Client: The target is a MerR family transcriptional regulator from Syntrophobacteraceae: MIRLRRTSRLEAYLDVYDVAAETGVHPEFIRRLVRLGLLDPVEAREDERLLFEVSAVPLVRKIIRLRRDLGLNYAGIGVVLELMERIESLEAKIRELEGDLFE

The starting binder is a nanobody, numbered sequentially along its chain: QVQLVESGGGLVRTGGSLRLSCAASGSISSGSVAKWYRQAPGLQREWIATINFFGRVNYASSVEGRFTGSRENEETVYLYLNNLEPEDTAVYYCEVVDAVTDESYWGQGTQVTVSS

Modelled complex:
């Protein structure tokens, strides 16, 4: 785990090994998800110093479940993740509009 | 045989803008992911942006707010470089990853030079 300290609080970023350990996978699986665009690092250099926000852990776990439980290939997982995010965005918009209506 | 060609680089003054393009000259699978990188002289290659096949873009924090990626179609993506600074001087590369075959294709790069 790599930490970036700020004046008011600690922030923690995870490297590939941290994410792999937290999710029970080989580090090469994490690198593959990055290569396929399913997981985005905060910073990436050619020396493979990949840093992730802590939210990468639940995302990787979701990808594992989609692959295991639905048998999706990685392109299909990408489609599902995008559609789920769009649904969440639309539901949040609906709640916002309903709140405006009832005020 | 897939060939990627980056274009749109050149010399521009500080504060200027450029549009880079990356075009495939062959068939690639639907579901491709495009990525932009840059490499300044003497530095390691830096990831800049990922454009999924739906056209959604994620950016490195170093360029967020200044650069905008977009997908025209399955074969062509753009990177809009705005408010350029001398530190943005680099060779810019496009990578396309075929999510079905797990193969990567790279362009040869396009030079961007920002004068002060």
């Amino acid at each position: 785990m790599i930490r970036l300290r700020r004046t008011s609080r600690l922030e923690a970023y995870l490297d590939v090994y941290d994410v792999a350990a937290e999710t029970g996978v080989h580090p090469e699986f994490i690198r593959r998800l990055v290569r396929l665009g399913l997981l985005d690092p905060v910073e990436a250099r050619e020396d493979e110093r990949l840093l992730f926000e802590v939210s990468a852990v639940p995302l990787v776990r979701k990808i594992i479940r989609l692959r295991r439980d639905l048998g999706l290939n990685y392109a299909g997982i990408g489609v599902v993740l995008e559609l789920m995010e769009r649904i969440e965005s639309l539901e949040a918009k609906i709640r916002e509009l309903e709140g405006d209506l009832f005020e | 045989q897939v060939q990627l060609v980056e274009s749109g680089g050149g010399l521009v003054r500080t504060g200027g803008s450029l549009r880079l393009s990356c075009a495939a000259s062959g068939s690639i699978s639907s579901g491709s992911v495009a990525k932009w990188y840059r490499q300044a002289p003497g530095l390691q290659r830096e990831w800049i942006a990922t454009i999924n096949f739906f056209g959604r873009v994620n950016y490195a924090s170093s360029v967020e707010g200044r650069f905008t990626g977009s997908r025209e179609n399955e074969e062509t993506v753009y990177l809009y470089l705005n408010n350029l600074e001398p530190e943005d001087t680099a060779v810019y590369y496009c990578e396309v990853v075929d999510a079905v075959t797990d193969e990567s294709y790279w362009g040869q790069g396009t030079q961007v030079t920002v004068s002060s």

Consultant: All structures and binding outcomes here are computed predictions, not measurements.

Client: How would binding shift if the binder took on N58->Y in CDR2?

Consultant: It is predicted to weaken. N58 rests against target D40 and hydrogen-bonds to it, whereas the tyrosine mutant has no reliable modelled pose. The ring may be too bulky for this polar spot. The starting design remains the reference.

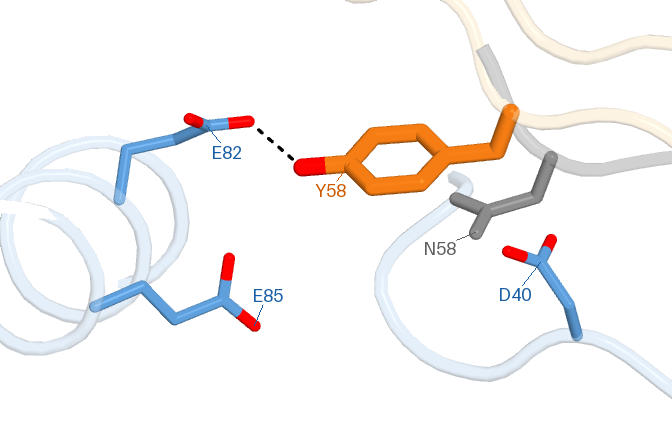
N58->Y near target D40, with the old side chain gray, the new one orange and target residues blue. These views use one predicted model apiece and draw its polar contacts as dashes; the description keeps to bonds found in a majority of the models.

Client: Does V33->L in CDR1 leave the target bound more firmly?

Consultant: No, less firmly, by prediction. V33 touches target L36, and with leucine the binder cannot be placed with confidence. Both are hydrophobic, so size or shape is the likelier problem.

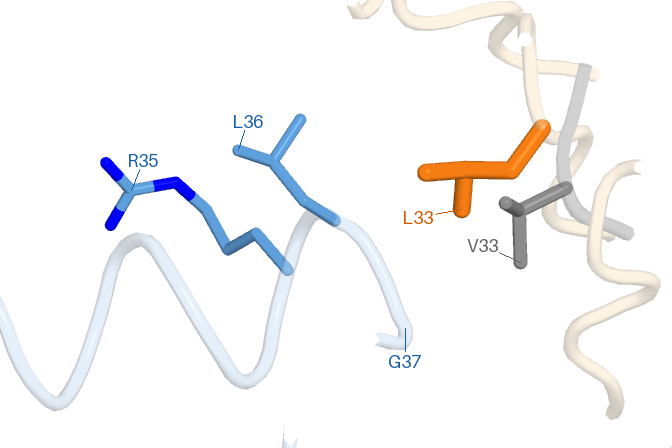
V33->L beside target R35, L36 and G37.

Client: Compared with the reference, does R56->L in CDR2 improve binding?

Consultant: No, predicted binding declines. R56 forms salt bridges with target E82 and E85. The mutant's pose is uncertain, but leucine has no charge to offer this acidic patch.

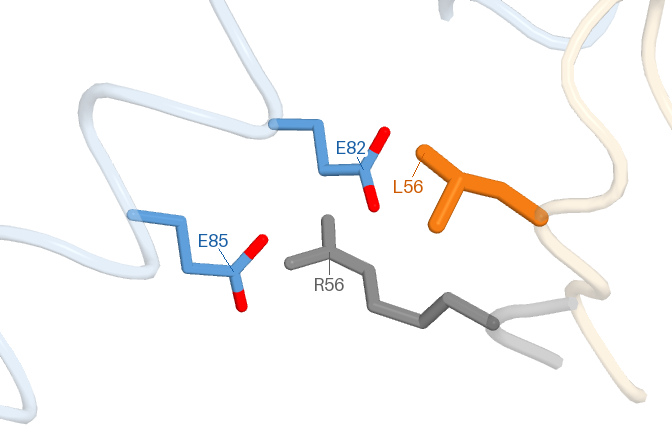
R56->L beside target E82 and E85.

Client: Does the mutant with F53->I in CDR2 and A99->L in CDR3 bind more tightly or more loosely?

Consultant: More tightly in the model, so it becomes the reference. A99 touches only target A75, while L99 also reaches L36 and Y74. I53 keeps the contact with target V79 and adds G78. Fuller coverage of this hydrophobic surface probably helps, though neither replacement can take the credit alone.

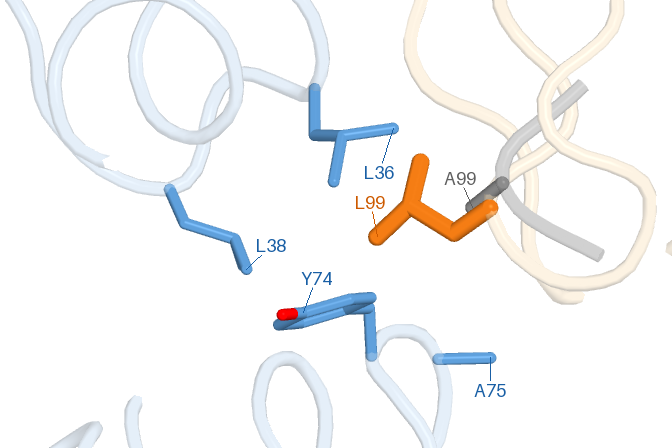
A99->L among target L36, L38, Y74 and A75.

Client: Is the R56->N mutant a weaker or stronger partner?

Consultant: Weaker, the prediction suggests. The salt bridge to target E82 gives way to a hydrogen bond. As with leucine, losing the positive charge seems costly, even when the side chain stays polar.

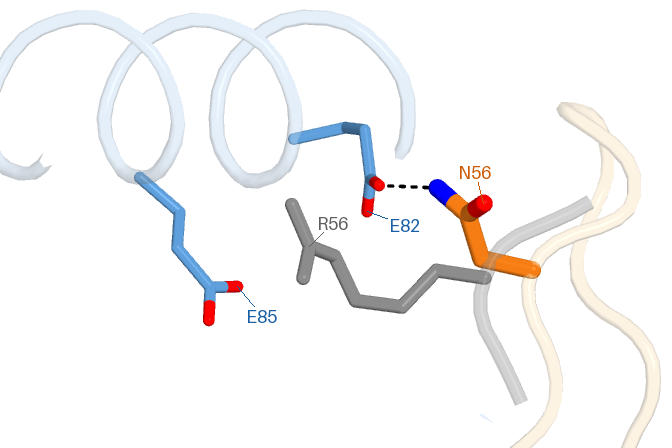
R56->N beside target E82 and E85.

Client: How would binding shift with T50->P, F54->L, V97->G and L99->V?

Consultant: It is expected to weaken sharply, and no dependable pose emerges. In the reference, T50 hydrogen-bonds to target D40, F54 lies against target V79 and E82, and V97 and L99 both meet target L36. Proline lacks the hydroxyl, and the other three replacements presumably shrink the packing surface.

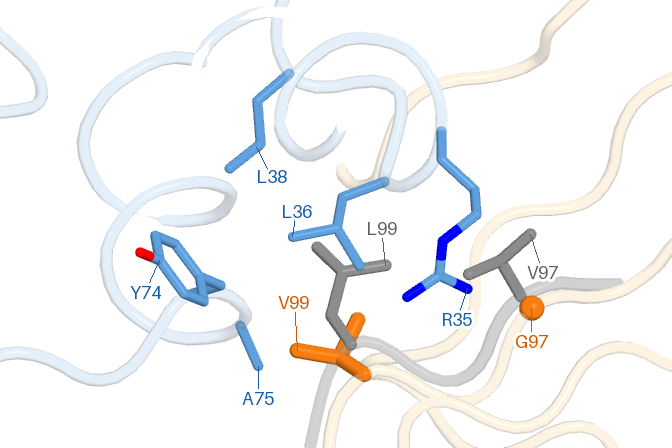
L99->V and V97->G, overlaid on the reference pose, near target L36, Y74 and A75.

Client: Do I53->L, R56->K, N58->F and S104->I together hold the target more firmly?

Consultant: No, far less firmly in the prediction, which leaves the placement unresolved. Phenylalanine and isoleucine cannot reproduce the hydrogen bonds from N58 to target D40 and from S104 to target R35. That may explain the drop, but the four effects cannot be separated.

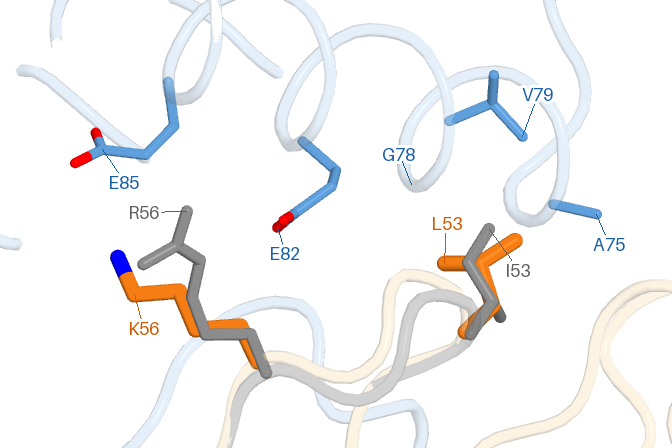
I53->L and R56->K, overlaid on the reference pose, near target G78, V79 and E82.

Client: Is binding improved by K35->Q, F54->K, N58->D and L99->E?

Consultant: No, computed binding declines steeply, without a trustworthy pose. Binder K35 normally hydrogen-bonds to the backbone of target V34 and R35. Besides risking those bonds and F54's packing, the mutant would put one negative charge beside target D40 and another on L99's hydrophobic patch.

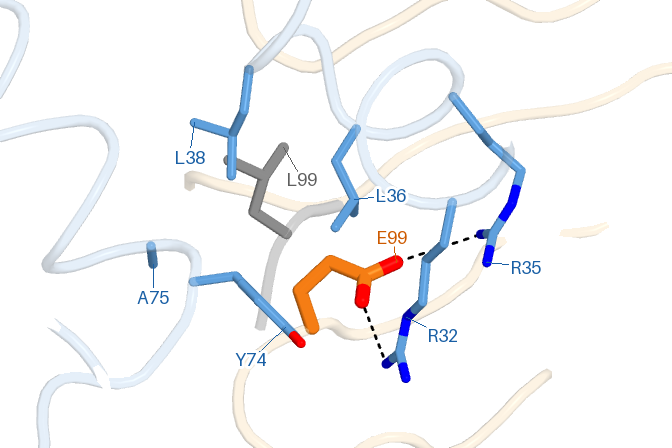
L99->E near target L36, L38, Y74 and A75.

Client: With V33->N, F54->W, R56->P and L99->N, is binding tighter or looser?

Consultant: Much looser, according to the model, which settles on no clear arrangement. Proline cannot keep R56's salt bridge to target E82 and may distort CDR2, while asparagine seems a poor match for target L36, Y74 and A75.

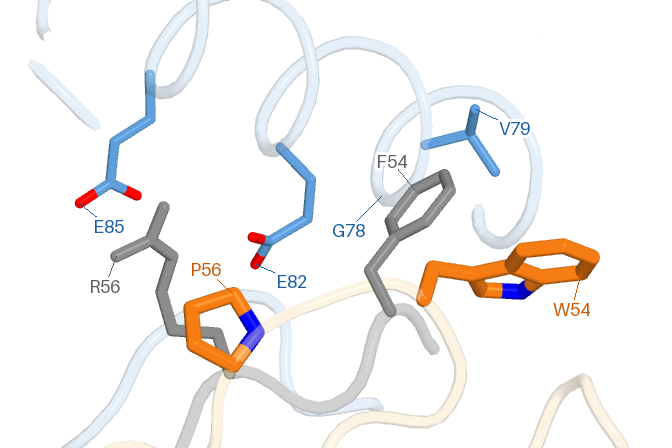
F54->W and R56->P near target V79, E82 and E85.

Client: Does L99->F alone make a weaker or stronger partner?

Consultant: A weaker one, as computed. The ring keeps leucine's contacts and adds target L38, but binder W47 and T50 lose target D40, and I53 loses target V79. The extra bulk may nudge the rest of the binder out of place.

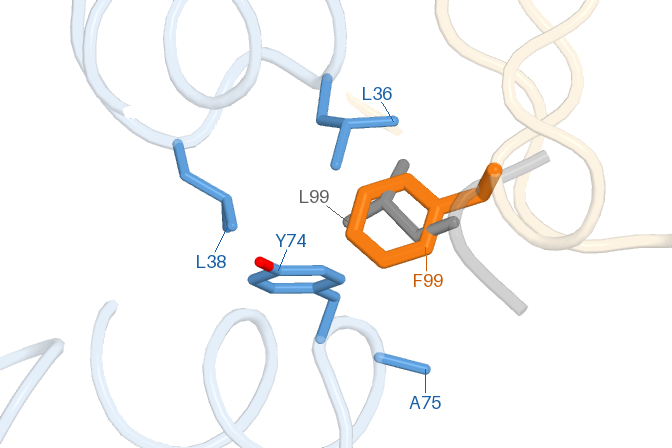
L99->F among target L36, L38, Y74 and A75.

Client: What would F54->Y with R56->N do to binding?

Consultant: The model expects it to weaken. Y54 gains a backbone hydrogen bond to target E82 but leaves V79. N56 hydrogen-bonds to target E85 in place of the salt bridge to E82. These new bonds apparently do not repay the lost packing and charge.

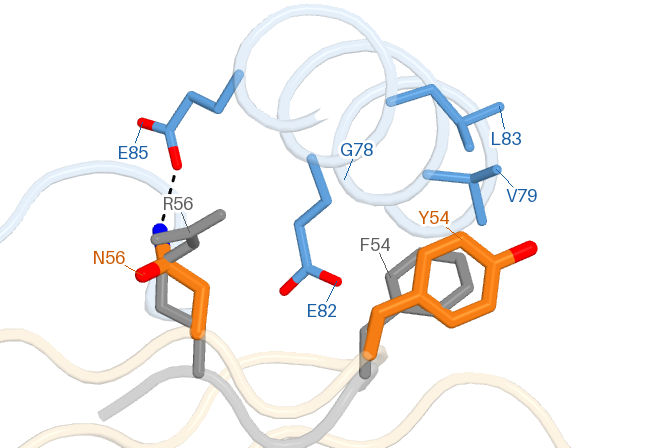
F54->Y and R56->N beside target V79, E82 and E85.

Client: Does D102->E in CDR3 give a firmer hold than the reference?

Consultant: Yes, a firmer predicted hold, and it is carried forward. D102 forms salt bridges with target R32 and R35. E102 keeps only the one to R32, but also lies against target L36 and Y74. Its extra methylene probably lets it combine charge pairing with packing.

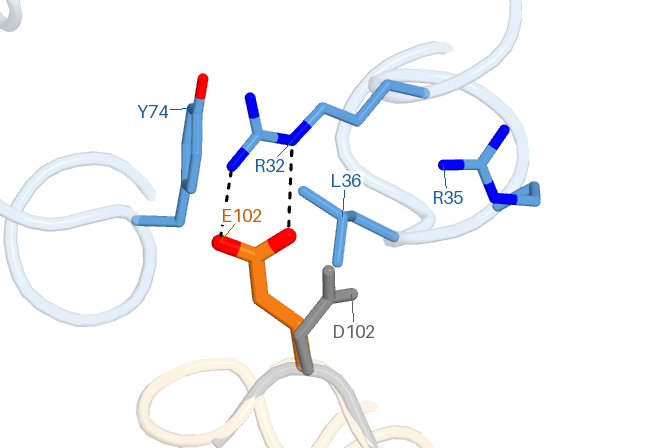
D102->E among target R32, R35, L36 and Y74.

Client: Does binding improve with F54->N, N58->R, L99->M and E102->R?

Consultant: No, predicted binding falls a long way, and the pose is in doubt. Arginine at 102 would face target R32 with a like charge, and asparagine gives up F54's aromatic packing. Either could contribute, as could the other two replacements.

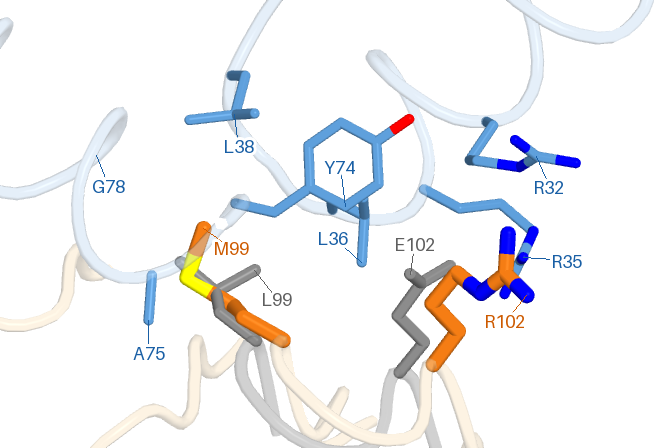
L99->M and E102->R near target R32, L36 and Y74.

Client: Does the mutant with K35->R and R56->Y bind more tightly or more loosely?

Consultant: Far more loosely, by prediction. The binder's new arginine retains the hydrogen bonds to the backbone of target V34 and R35. Y56 trades the salt bridge with target E82 for a hydrogen bond to R86. Lost charge may again matter, but the contacts do not explain so large a drop.

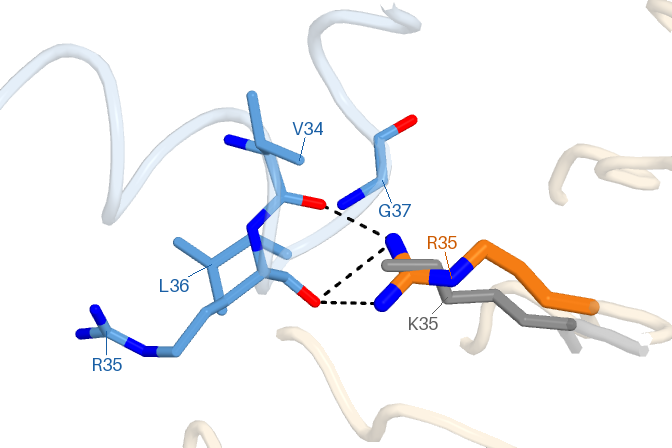
Binder K35->R beside target V34, R35, L36 and G37.

Client: Do G31->D, T50->S, N52->K and I53->L make a weaker or stronger partner?

Consultant: Stronger, the model indicates, and all four enter the reference. N52 only hydrogen-bonds to target E82, whereas K52 lies along E82, forms a salt bridge with target D40 and bonds to the backbone of G37. D31 settles against target A75, and S50 keeps the hydrogen bond to D40. The backbones of binder L53, F54 and G55 now bond to target E82, although R56 loses its salt bridge there. Lysine plausibly suits this acidic area, but its effect is not isolated.

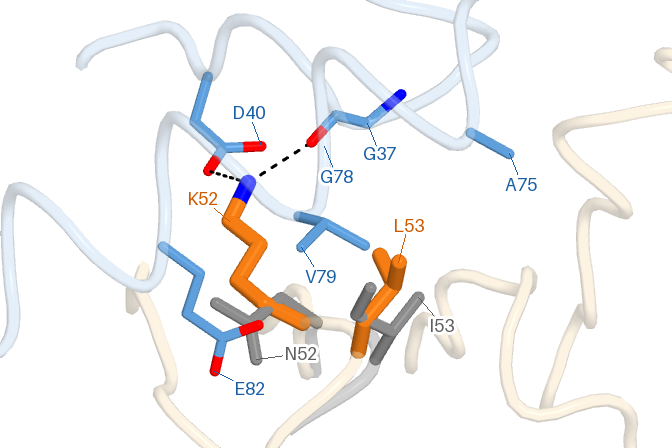
I53->L and N52->K near target G37, D40, V79 and E82.

Client: How would binding respond to D31->L with L99->F?

Consultant: It is predicted to weaken. L31 only grazes target A75 and V79, and F99 exchanges target Y74 for L38 and G78. R56 regains its salt bridge to target E82, but binder residues 53 to 55 lose their backbone bonds to it. As before, a ring at 99 may unsettle CDR2.

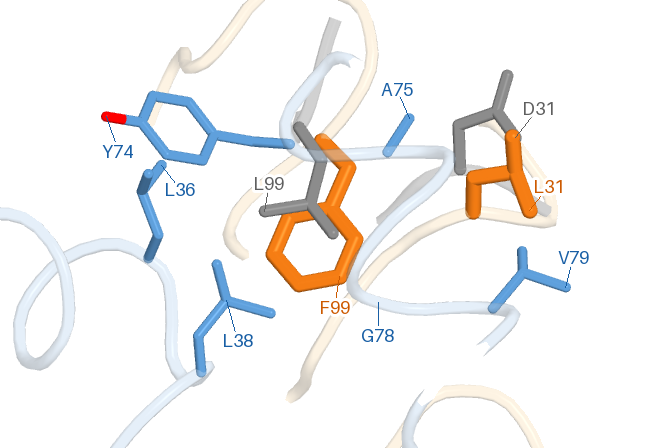
L99->F and D31->L near target L36, L38, Y74 and A75.

Client: Is the target held more firmly with D31->F, K52->N, L53->F and D98->P?

Consultant: No, much less firmly in the model. N52 bonds to target E82 but lacks lysine's links to G37 and D40, and F53 loses leucine's steady contacts. Binder framework residues R45 and E46 also lose bonds to target E46 and R45. F31 adds target V79, apparently too little to compensate, and position 98 makes no lasting contact either way.

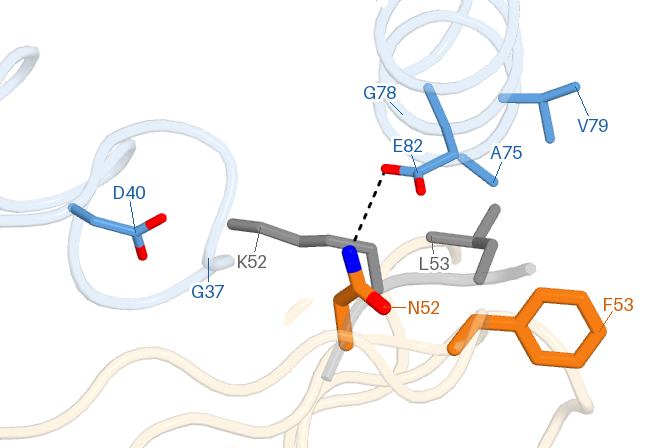
L53->F and K52->N near target G37, D40, V79 and E82.

Client: Does L53->I improve on the reference?

Consultant: No, predicted binding is on a par, so L53 stays. Both residues touch target G78 and V79 and bond through their backbone to target E82, suggesting that either branching pattern fits.

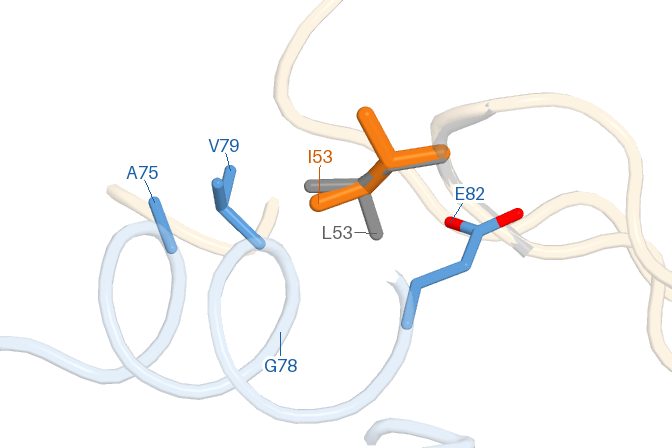
L53->I beside target G78, V79 and E82.

Client: Which design comes out best, and what does this target want?

Consultant: The best carries G31->D, T50->S, N52->K, F53->L, A99->L and D102->E, and is predicted to bind far better than the start, with a confidently modelled interface: QVQLVESGGGLVRTGGSLRLSCAASGSISSDSVAKWYRQAPGLQREWIASIKLFGRVNYASSVEGRFTGSRENEETVYLYLNNLEPEDTAVYYCEVVDLVTEESYWGQGTQVTVSS

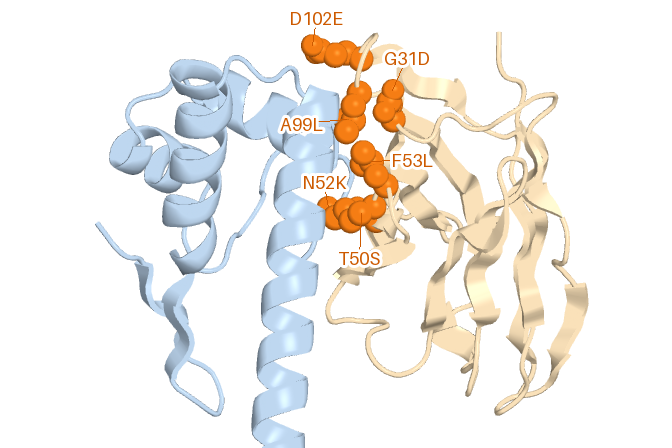
The final complex, with the target pale blue, the binder pale orange and side chains that differ from the start as orange spheres.

Consultant: The predictions favor moderately sized hydrophobic side chains flanked by complementary charges. In CDR3, that means leucine at 99 on target L36, Y74 and A75, and glutamate at 102 reaching target R32. In CDR2, they favor leucine or isoleucine at 53 and retain F54 against target V79. Binder S50, K52 and N58 supply polar partners for target D40, R56 pairs with target E85, and the loop's backbone holds target E82. Binder K35 and framework residues 44 to 47 complete the interface.

They disfavor phenylalanine at 99, leucine at 33, tyrosine at 58 and uncharged replacements at 56. Added bulk deserves particular caution, since a side chain can gain contacts locally while the binder loses them elsewhere.